# Minibinder design against a GCN5 N-acetyltransferase

The binder covers a mixed surface on the N-acetyltransferase GCN5 from Salinisphaera hydrothermalis: a hydrophobic patch formed by a helix and a long loop, a pair of arginines, and an acidic turn. The starting design has 63 residues in three helices.

Target sequence: MPGDQTVSITRVPAAERALIHDLYPTYIEAMSAFVSVPTTADGALRFDPAWQEPHHHPYAIRCGQHLAGFALLRPAAADTGIHDMGQFFVRPEYRRAGVGERAARLCLAAHPGHWQIRVLLNNQPALSFWEHVIAAATGGTYTATQEFDEDLRMQFFRFAC

Starting binder sequence: MKTEREERKEEKAKLLQEMGEAFVKYGMDEDIADGYIFFLSQMFSLTEVKEIYKAYIKEQEEK

A model of the two together, with the target as the first chain:
Amino acid sequence: MPGDQTVSITRVPAAERALIHDLYPTYIEAMSAFVSVPTTADGALRFDPAWQEPHHHPYAIRCGQHLAGFALLRPAAADTGIHDMGQFFVRPEYRRAGVGERAARLCLAAHPGHWQIRVLLNNQPALSFWEHVIAAATGGTYTATQEFDEDLRMQFFRFAC
Amino acid sequence: MKTEREERKEEKAKLLQEMGEAFVKYGMDEDIADGYIFFLSQMFSLTEVKEIYKAYIKEQEEK
Repeated sequence: MPGDQTVSITRVPAAERALIHDLYPTYIEAMSAFVSVPTTADGALRFDPAWQEPHHHPYAIRCGQHLAGFALLRPAAADTGIHDMGQFFVRPEYRRAGVGERAARLCLAAHPGHWQIRVLLNNQPALSFWEHVIAAATGGTYTATQEFDEDLRMQFFRFAC
Repeated sequence: MKTEREERKEEKAKLLQEMGEAFVKYGMDEDIADGYIFFLSQMFSLTEVKEIYKAYIKEQEEK
């Protein structure tokens, strides 16, 4: 089982960003269940500021030596010091093995402080996943509210850890 | 009278239109650009779209 190996996160330097970009088609396919997007849109994420803007932390997620996904952490807003999980993706073959929870916990541990995680309301698996992870990480001390992130309706989880 | 959310939505739409024109200007196929713009509109806030556009333009100017 892929989940039988050590889960790690490793910061991806700009010179190696193709490692993450190569997963974007699979990420877009996963998101297409919840957002009506053409599969040809996979390249849109290549313009993300993860390697150009301060306080962005692009991580590769590995299970043993195998690339299992990515986490593109970002600030929730400029100058607030609040972390946002940004884009978080675990490849389908690793989801049932606990790799996602372990990777998420590593991200939280690497960046202590105040957090915001935003989830599209129709993405029920992600809602369940993040509530589980956050409840465990905080001992149940978090808020979960439905808010507009400008024009997008989302579930906001807010907590400290 | 417009709310703050309505103003941000209008600003985002205008920015996405400008981005689509820039994508095509720098050589992207029009149908591909339309797909990119639609995806960005569904997945990212105005603030995030601004950051993405800044990064895109910087990359084009460095070519």

All structures and binding outcomes here are computed predictions, and none has been measured. Each step is compared with the baseline, the best design up to that point, and every substitution is in the binder.

## Step 1: Ile52Leu

Ile52Leu is predicted to impair binding. Ile52, in the binder's third helix, rests against target Phe47. Leucine is just as hydrophobic but branches differently, so shape may matter, although the variant has no reliable pose to confirm this. The baseline stays.

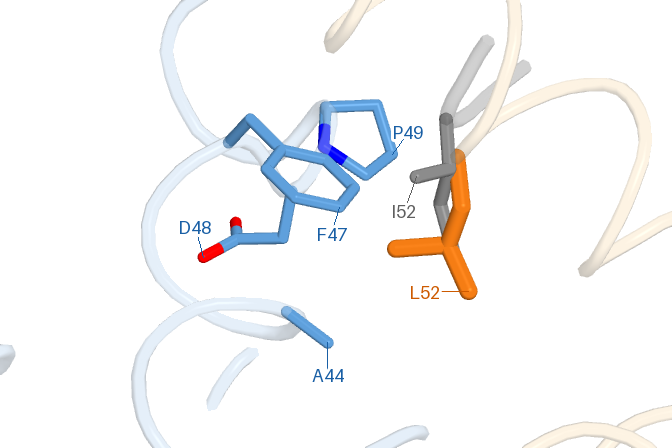
Ile52Leu near target Phe47 and Pro49, with the old side chain gray, the new one orange and target residues blue. Only one of the repeated predictions is pictured each time, with dashes for its possible hydrogen bonds; the text goes by what most predictions agree on, which may be fewer bonds.

## Step 2: Tyr36Val + Phe38Ser + Tyr56Phe

Predicted affinity falls, and the set is dropped. Binder Tyr36 lies against target Gly43, Ala44 and Phe47, while binder Phe38 touches target Ser36 and binder Tyr56 meets target Phe47. Two rings give way to small side chains, plausibly costing buried surface, but the new complex is too uncertain to read.

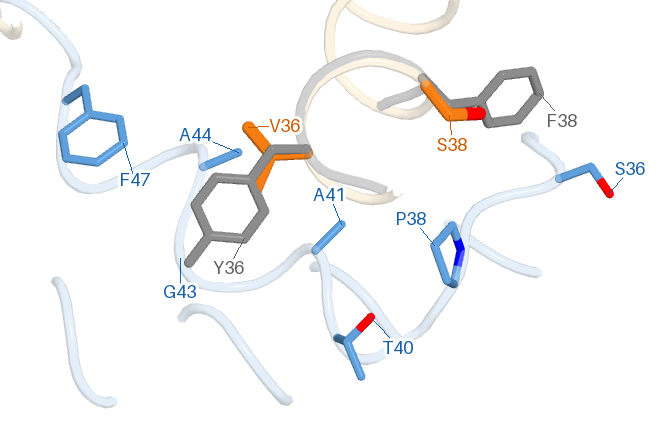
Tyr36Val and Phe38Ser overlaid on the earlier pose, near target Ser36, Gly43 and Phe47.

## Step 3: Lys12Phe + Ser45Tyr + Tyr56Ile

This trio is predicted to bind far worse and is discarded. In the baseline, Lys12 in the first helix forms a salt bridge with target Asp151, and Ser45 in a loop hydrogen-bonds to target Glu150. Bulky rings probably suit this acidic turn poorly, though binder position 56 changes too and no dependable pose emerges.

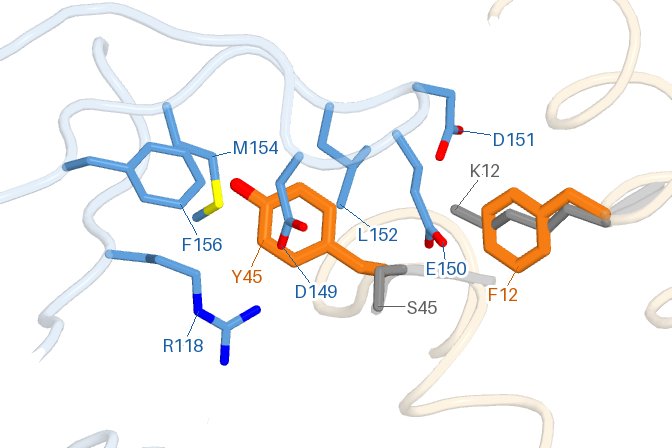
Ser45Tyr and Lys12Phe overlaid on the earlier pose, by target Glu150 and Asp151.

## Step 4: Lys12Asp + Phe39Leu + Glu51Met

Predicted affinity drops sharply, leaving the baseline in place. Binder Asp12 would face target Asp151 with a like charge, and binder Met51 cannot keep glutamate's salt bridge to target Arg74. Leu39 also shrinks the second-helix side chain that covers target Ile28, Val37 and Leu45. With the variant's placement uncertain, any of these could be responsible.

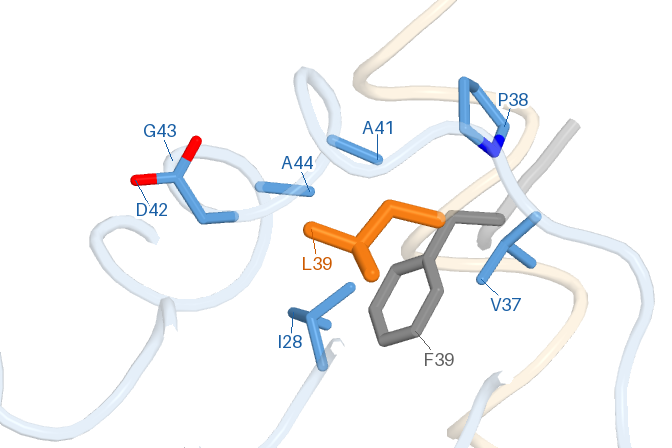
Phe39Leu overlaid on the earlier pose, near target Ile28 and Val37.

## Step 5: Tyr36Ile + Leu46Val + Glu51Thr

These substitutions are predicted to impair binding severely and are not kept. They remove the binder's ring at 36 and its charge at 51, and alter Leu46, which has a backbone hydrogen bond with target Glu150. All three newcomers are beta-branched and tend to suit helices less well, but no trustworthy structure tests that explanation.

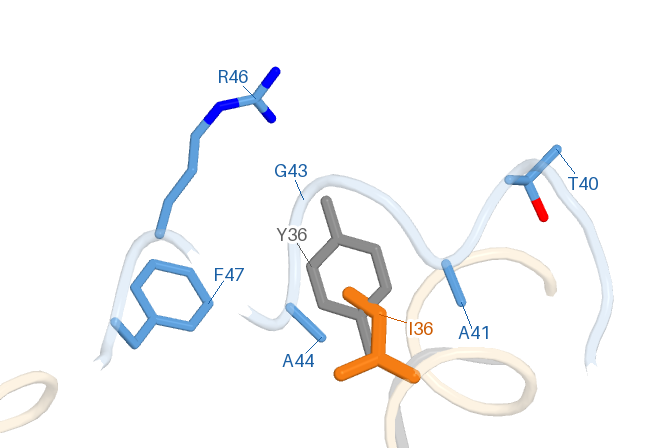
Tyr36Ile overlaid on the earlier pose, near target Gly43, Ala44 and Phe47.

## Step 6: Arg5Lys + Phe39Leu + Glu48Asp

The variant is predicted to bind worse and is set aside. Binder Arg5 leans on target Phe148, and binder Glu48 bridges target Arg74 and Arg118. Charges are preserved, but all three side chains shrink, so lost reach is a possible cause. The new contacts cannot be established.

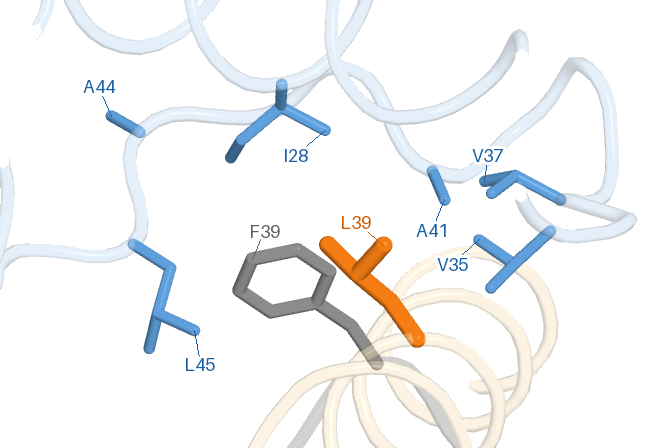
Phe39Leu among target Ile28, Val37 and Leu45.

## Step 7: Phe39Asn

Predicted affinity falls with Phe39Asn alone, so phenylalanine stays. No convincing pose is found. Asparagine is presumably too small and polar to cover target Ile28, Val37 and Leu45, and it brings no charge with which to compensate.

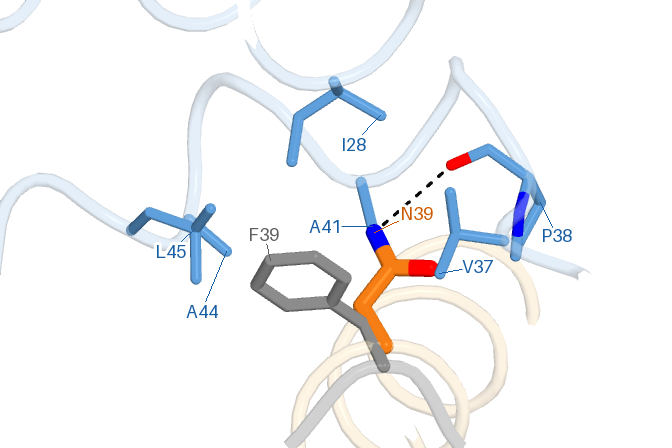
Phe39Asn beside target Ile28, Val37 and Leu45.

## Step 8: Leu40Tyr + Phe44Met + Glu51Lys

Together these are predicted to impair binding, and the baseline holds. Binder Leu40 has no consistent target contact, while binder Phe44 sits against target Leu45 and Gln87. Lys51 reverses the binder's charge opposite target Arg74. Repulsion is plausible, but the variant's position is unresolved.

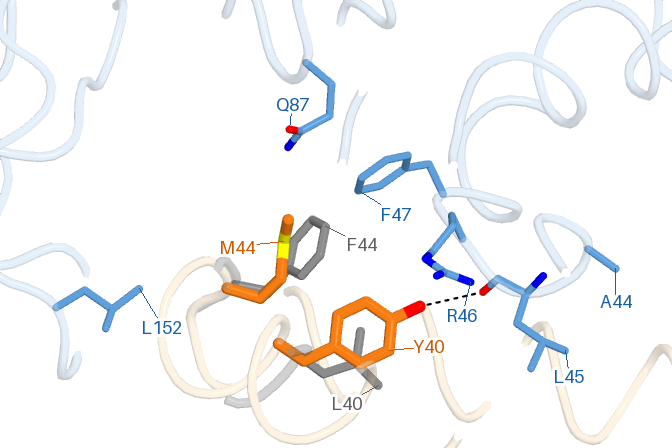
Phe44Met and Leu40Tyr near target Leu45, Phe47 and Gln87.

## Step 9: Tyr36Val

On its own, Tyr36Val is predicted to bind far worse and is rejected. The complex cannot be modelled with confidence, but valine probably fails to span target Gly43, Ala44 and Phe47 as tyrosine does. This substitution could be enough to explain the loss in step 2.

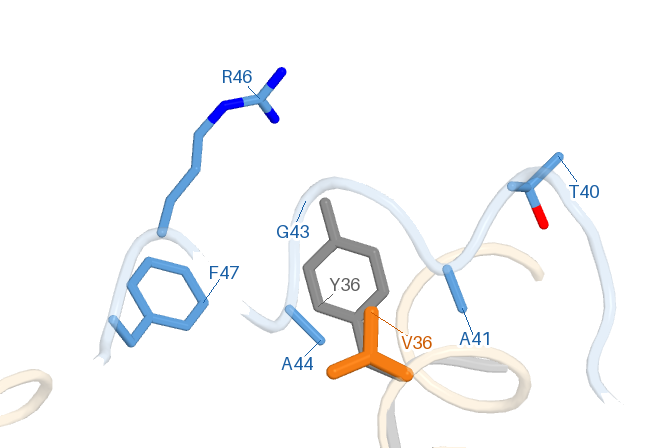
Tyr36Val overlaid on the earlier pose, by target Gly43, Ala44 and Phe47.

## Step 10: Arg8Lys

Arg8Lys is predicted to improve binding and enters the baseline. Arg8, in the first helix, forms a salt bridge with target Glu150, whereas lysine only grazes it. Elsewhere, binder Leu40 gains contact with target Leu45, while binder Lys9 and Tyr36 lose packing against target Asp151 and Ala44, respectively. These contacts do not readily explain the gain.

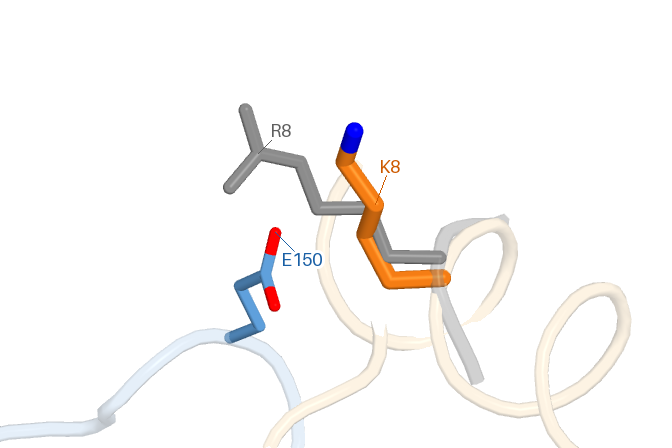
Arg8Lys beside target Glu150.

## Step 11: Phe39Glu + Phe44Ile + Ser45Asn

Predicted affinity rises, and all three substitutions are carried forward. Binder Glu39 gives up much of the ring's hydrophobic coverage but still touches target Ile28, hydrogen-bonds to target Tyr24 and forms a salt bridge with target Arg46. Its length and charge may provide what asparagine could not.

Binder Ile44 packs against target Arg46 instead of Leu45 and Gln87, and binder Tyr36 gains a hydrogen bond to that arginine's backbone. Binder Asn45 hydrogen-bonds to target Asp149, where serine bonded to Glu150. The credit belongs to the set.

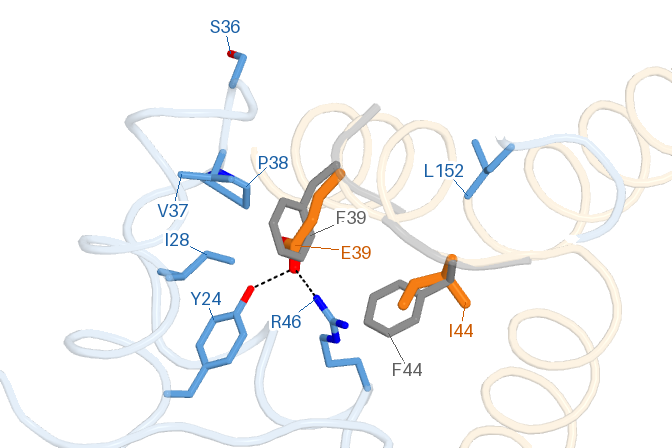
Phe39Glu and Phe44Ile near target Tyr24, Ile28 and Arg46.

## Step 12: Lys9Ile + Met19Val + Asp34Ser

This combination is predicted to impair binding greatly and is dropped. Binder Ile9 packs against target Asp151, which lysine only brushes, and binder positions 19 and 34 have no stable target contact before or after. Yet binder Tyr36 loses its packing and hydrogen bond with target Arg46, suggesting an indirect effect on how the helices sit.

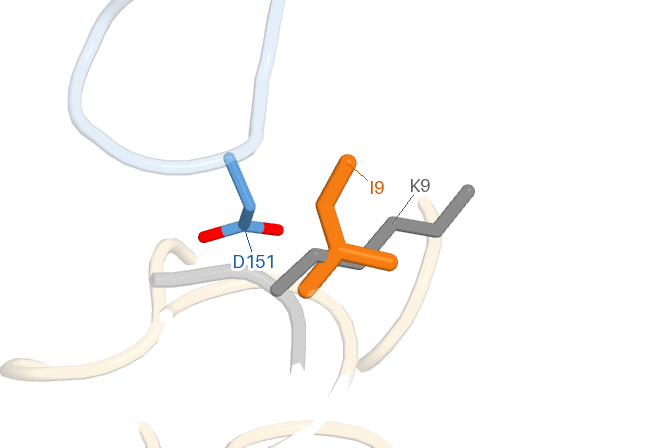
Lys9Ile beside target Asp151.

## Step 13: Tyr36Met

Predicted affinity falls steeply with Tyr36Met, so tyrosine remains. In this baseline it hydrogen-bonds to the backbone of target Gly43 and Arg46 and packs against both, as well as target Leu45. Methionine gives no credible pose. Like valine, it lacks the ring and hydroxyl that appear to suit this loop.

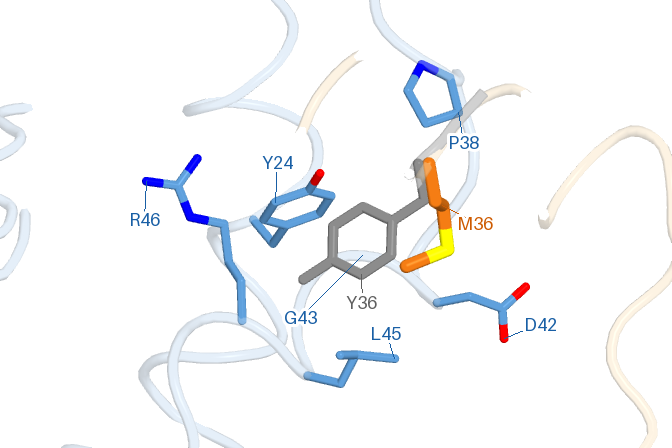
Tyr36Met overlaid on the earlier pose, near target Gly43, Leu45 and Arg46.

## Step 14: Arg5Glu + Glu39Leu + Asn45Gln

The variant is predicted to bind much worse and is discarded. Binder Glu5 puts a negative charge near target Asp151, binder Leu39 cannot keep the polar links to target Tyr24 and Arg46, and binder Gln45 lengthens the side chain bonded to target Asp149. Each could hurt, but the resulting arrangement is uncertain.

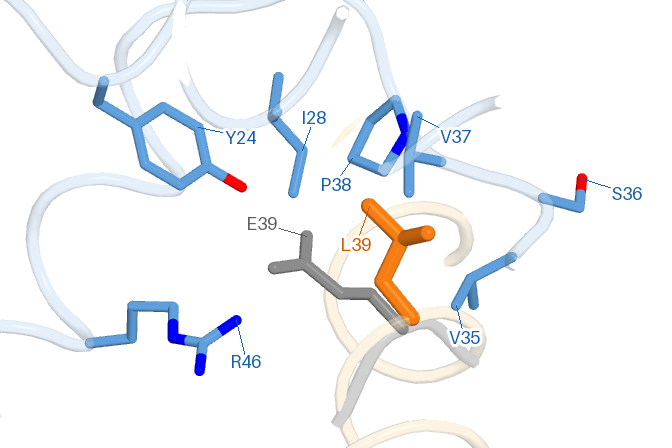
Glu39Leu overlaid on the earlier pose, near target Tyr24, Ile28 and Arg46.

## Step 15: Phe38Asp + Glu39Phe + Tyr56Phe

This set is predicted to improve binding and becomes the baseline. The restored binder Phe39 trades glutamate's polar links for packing against target Ile28, Met31, Val35 and Val37. Binder Asp38 skims target Ser36, where phenylalanine had no lasting contact, and binder Phe56 loses tyrosine's contact with target Leu45.

Binder Gln42 also regains a hydrogen bond to the backbone of target Ser36, and binder Ile52 again meets target Phe47. Filling the hydrophobic patch is an appealing explanation, though no substitution is isolated.

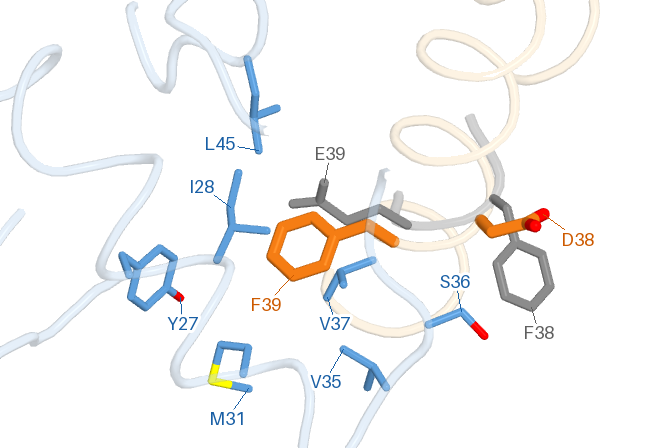
Glu39Phe and Phe38Asp near target Ile28, Met31, Val35, Ser36 and Val37.

## Step 16: Lys8Arg + Glu51Arg + Glu59Ala

Predicted affinity falls a long way, and the baseline stands. Binder Arg8 recovers its salt bridge with target Glu150, but binder Arg51 loses the one with target Arg74, and binder Ala59 loses another with target Arg46. Removing both acids probably matters, and step 10 already favors lysine at position 8.

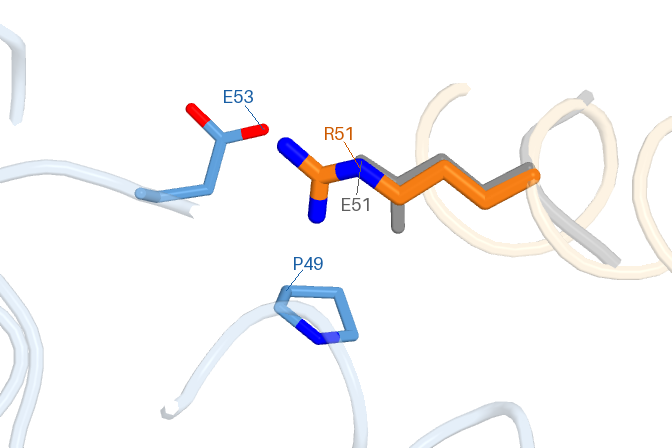
Glu51Arg near target Pro49 and Glu53, with the old binder overlaid on the new pose.

## Step 17: Asp38Thr + Met43Leu + Glu51Trp

Predicted binding is essentially unchanged, so the baseline is retained. Binder Trp51 forgoes the salt bridge but spreads over target Pro49, Glu53, His56, Arg74 and Pro75. Binder Thr38 meets target Pro38, while binder Leu43 only grazes target Met31 and Val35, where methionine packs. Gains and losses may cancel.

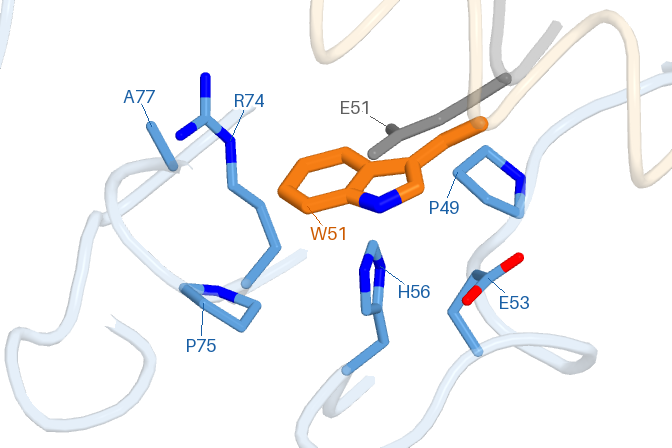
Glu51Trp among target Pro49, Glu53, His56, Arg74 and Pro75.

## Step 18: Glu51Asp

Glu51Asp is predicted to bind worse and is not adopted. Aspartate still touches target Pro49, but loses the salt bridge to target Arg74 and sits near the like charge of target Glu53. Binder Ile52 and Ala55 also slip off that proline. The shorter acid apparently has neither glutamate's reach nor tryptophan's compensating surface.

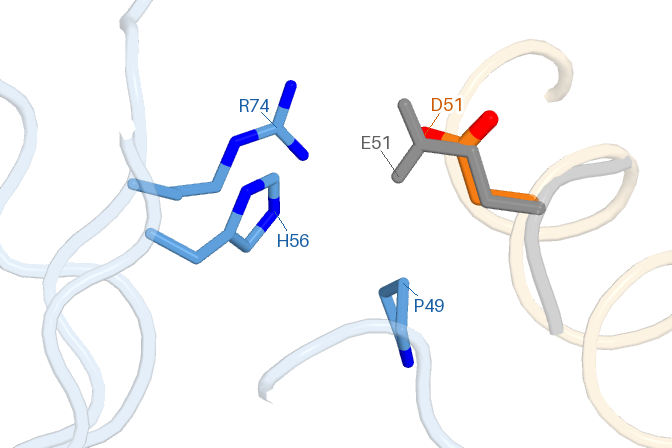
Glu51Asp near target Pro49, His56 and Arg74.

## Step 19: Lys9Ile + Glu30Ser + Tyr36Phe

These substitutions are predicted to impair binding and are dropped. Binder Phe36 touches target Gly43 instead of Ile28, Pro38 and Leu45, and binder Phe39 loses target Met31. Binder Ile9 keeps contact with target Asp151, and binder position 30 stays off the interface. The missing hydroxyl may matter, but Lys9Ile also appears in step 12 and could contribute.

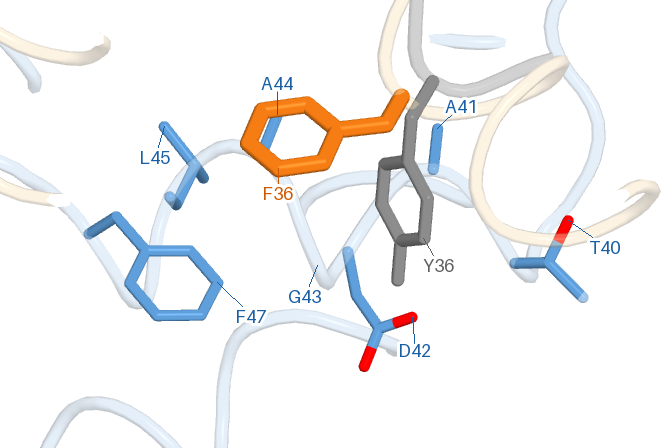
Tyr36Phe near target Gly43, Ala44 and Leu45.

## The resulting design

The best design comes from step 15 and differs from the start by Arg8Lys + Phe38Asp + Phe44Ile + Ser45Asn + Tyr56Phe. It is predicted to bind far better than the starting design, with a confidently modelled interface.

Final binder sequence: MKTEREEKKEEKAKLLQEMGEAFVKYGMDEDIADGYIDFLSQMINLTEVKEIYKAFIKEQEEK

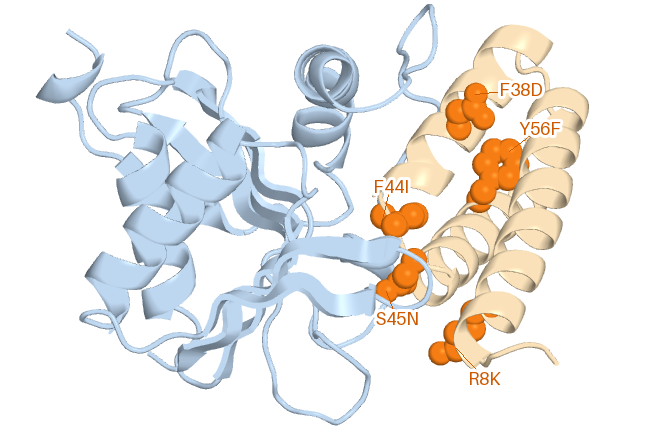
The final complex, with the target pale blue, the binder pale orange and side chains that differ from the start as orange spheres.

## What this target wants from a binder

Over the target's hydrophobic patch and long loop, the predictions favor binder Tyr36 and Phe39, flanked by Leu40, Gln42 and Met43. Every variant that replaces Tyr36 has lower predicted affinity. Position 39 also accommodates glutamate as part of a set that engages target Arg46, whereas asparagine and all the leucine-containing variants fare worse.

At the acidic turn, target Asp149 to Asp151, the favored design offers Arg5, Lys8, Lys9 and Lys12, with hydrogen bonds from Asn45, Leu46 and Thr47. Only the preference for lysine over arginine at position 8 is isolated, and it shows that an extra salt bridge need not raise predicted affinity.

Along the binder's third helix, the predictions favor keeping Glu48, Glu51 and Glu59 opposite the target's arginines, and isoleucine rather than leucine at 52. Tryptophan at 51 is tolerated in one combination. They argue against shortening Glu51 to aspartate and, less directly, against positive charge at binder position 51 or acids at positions 5 and 12.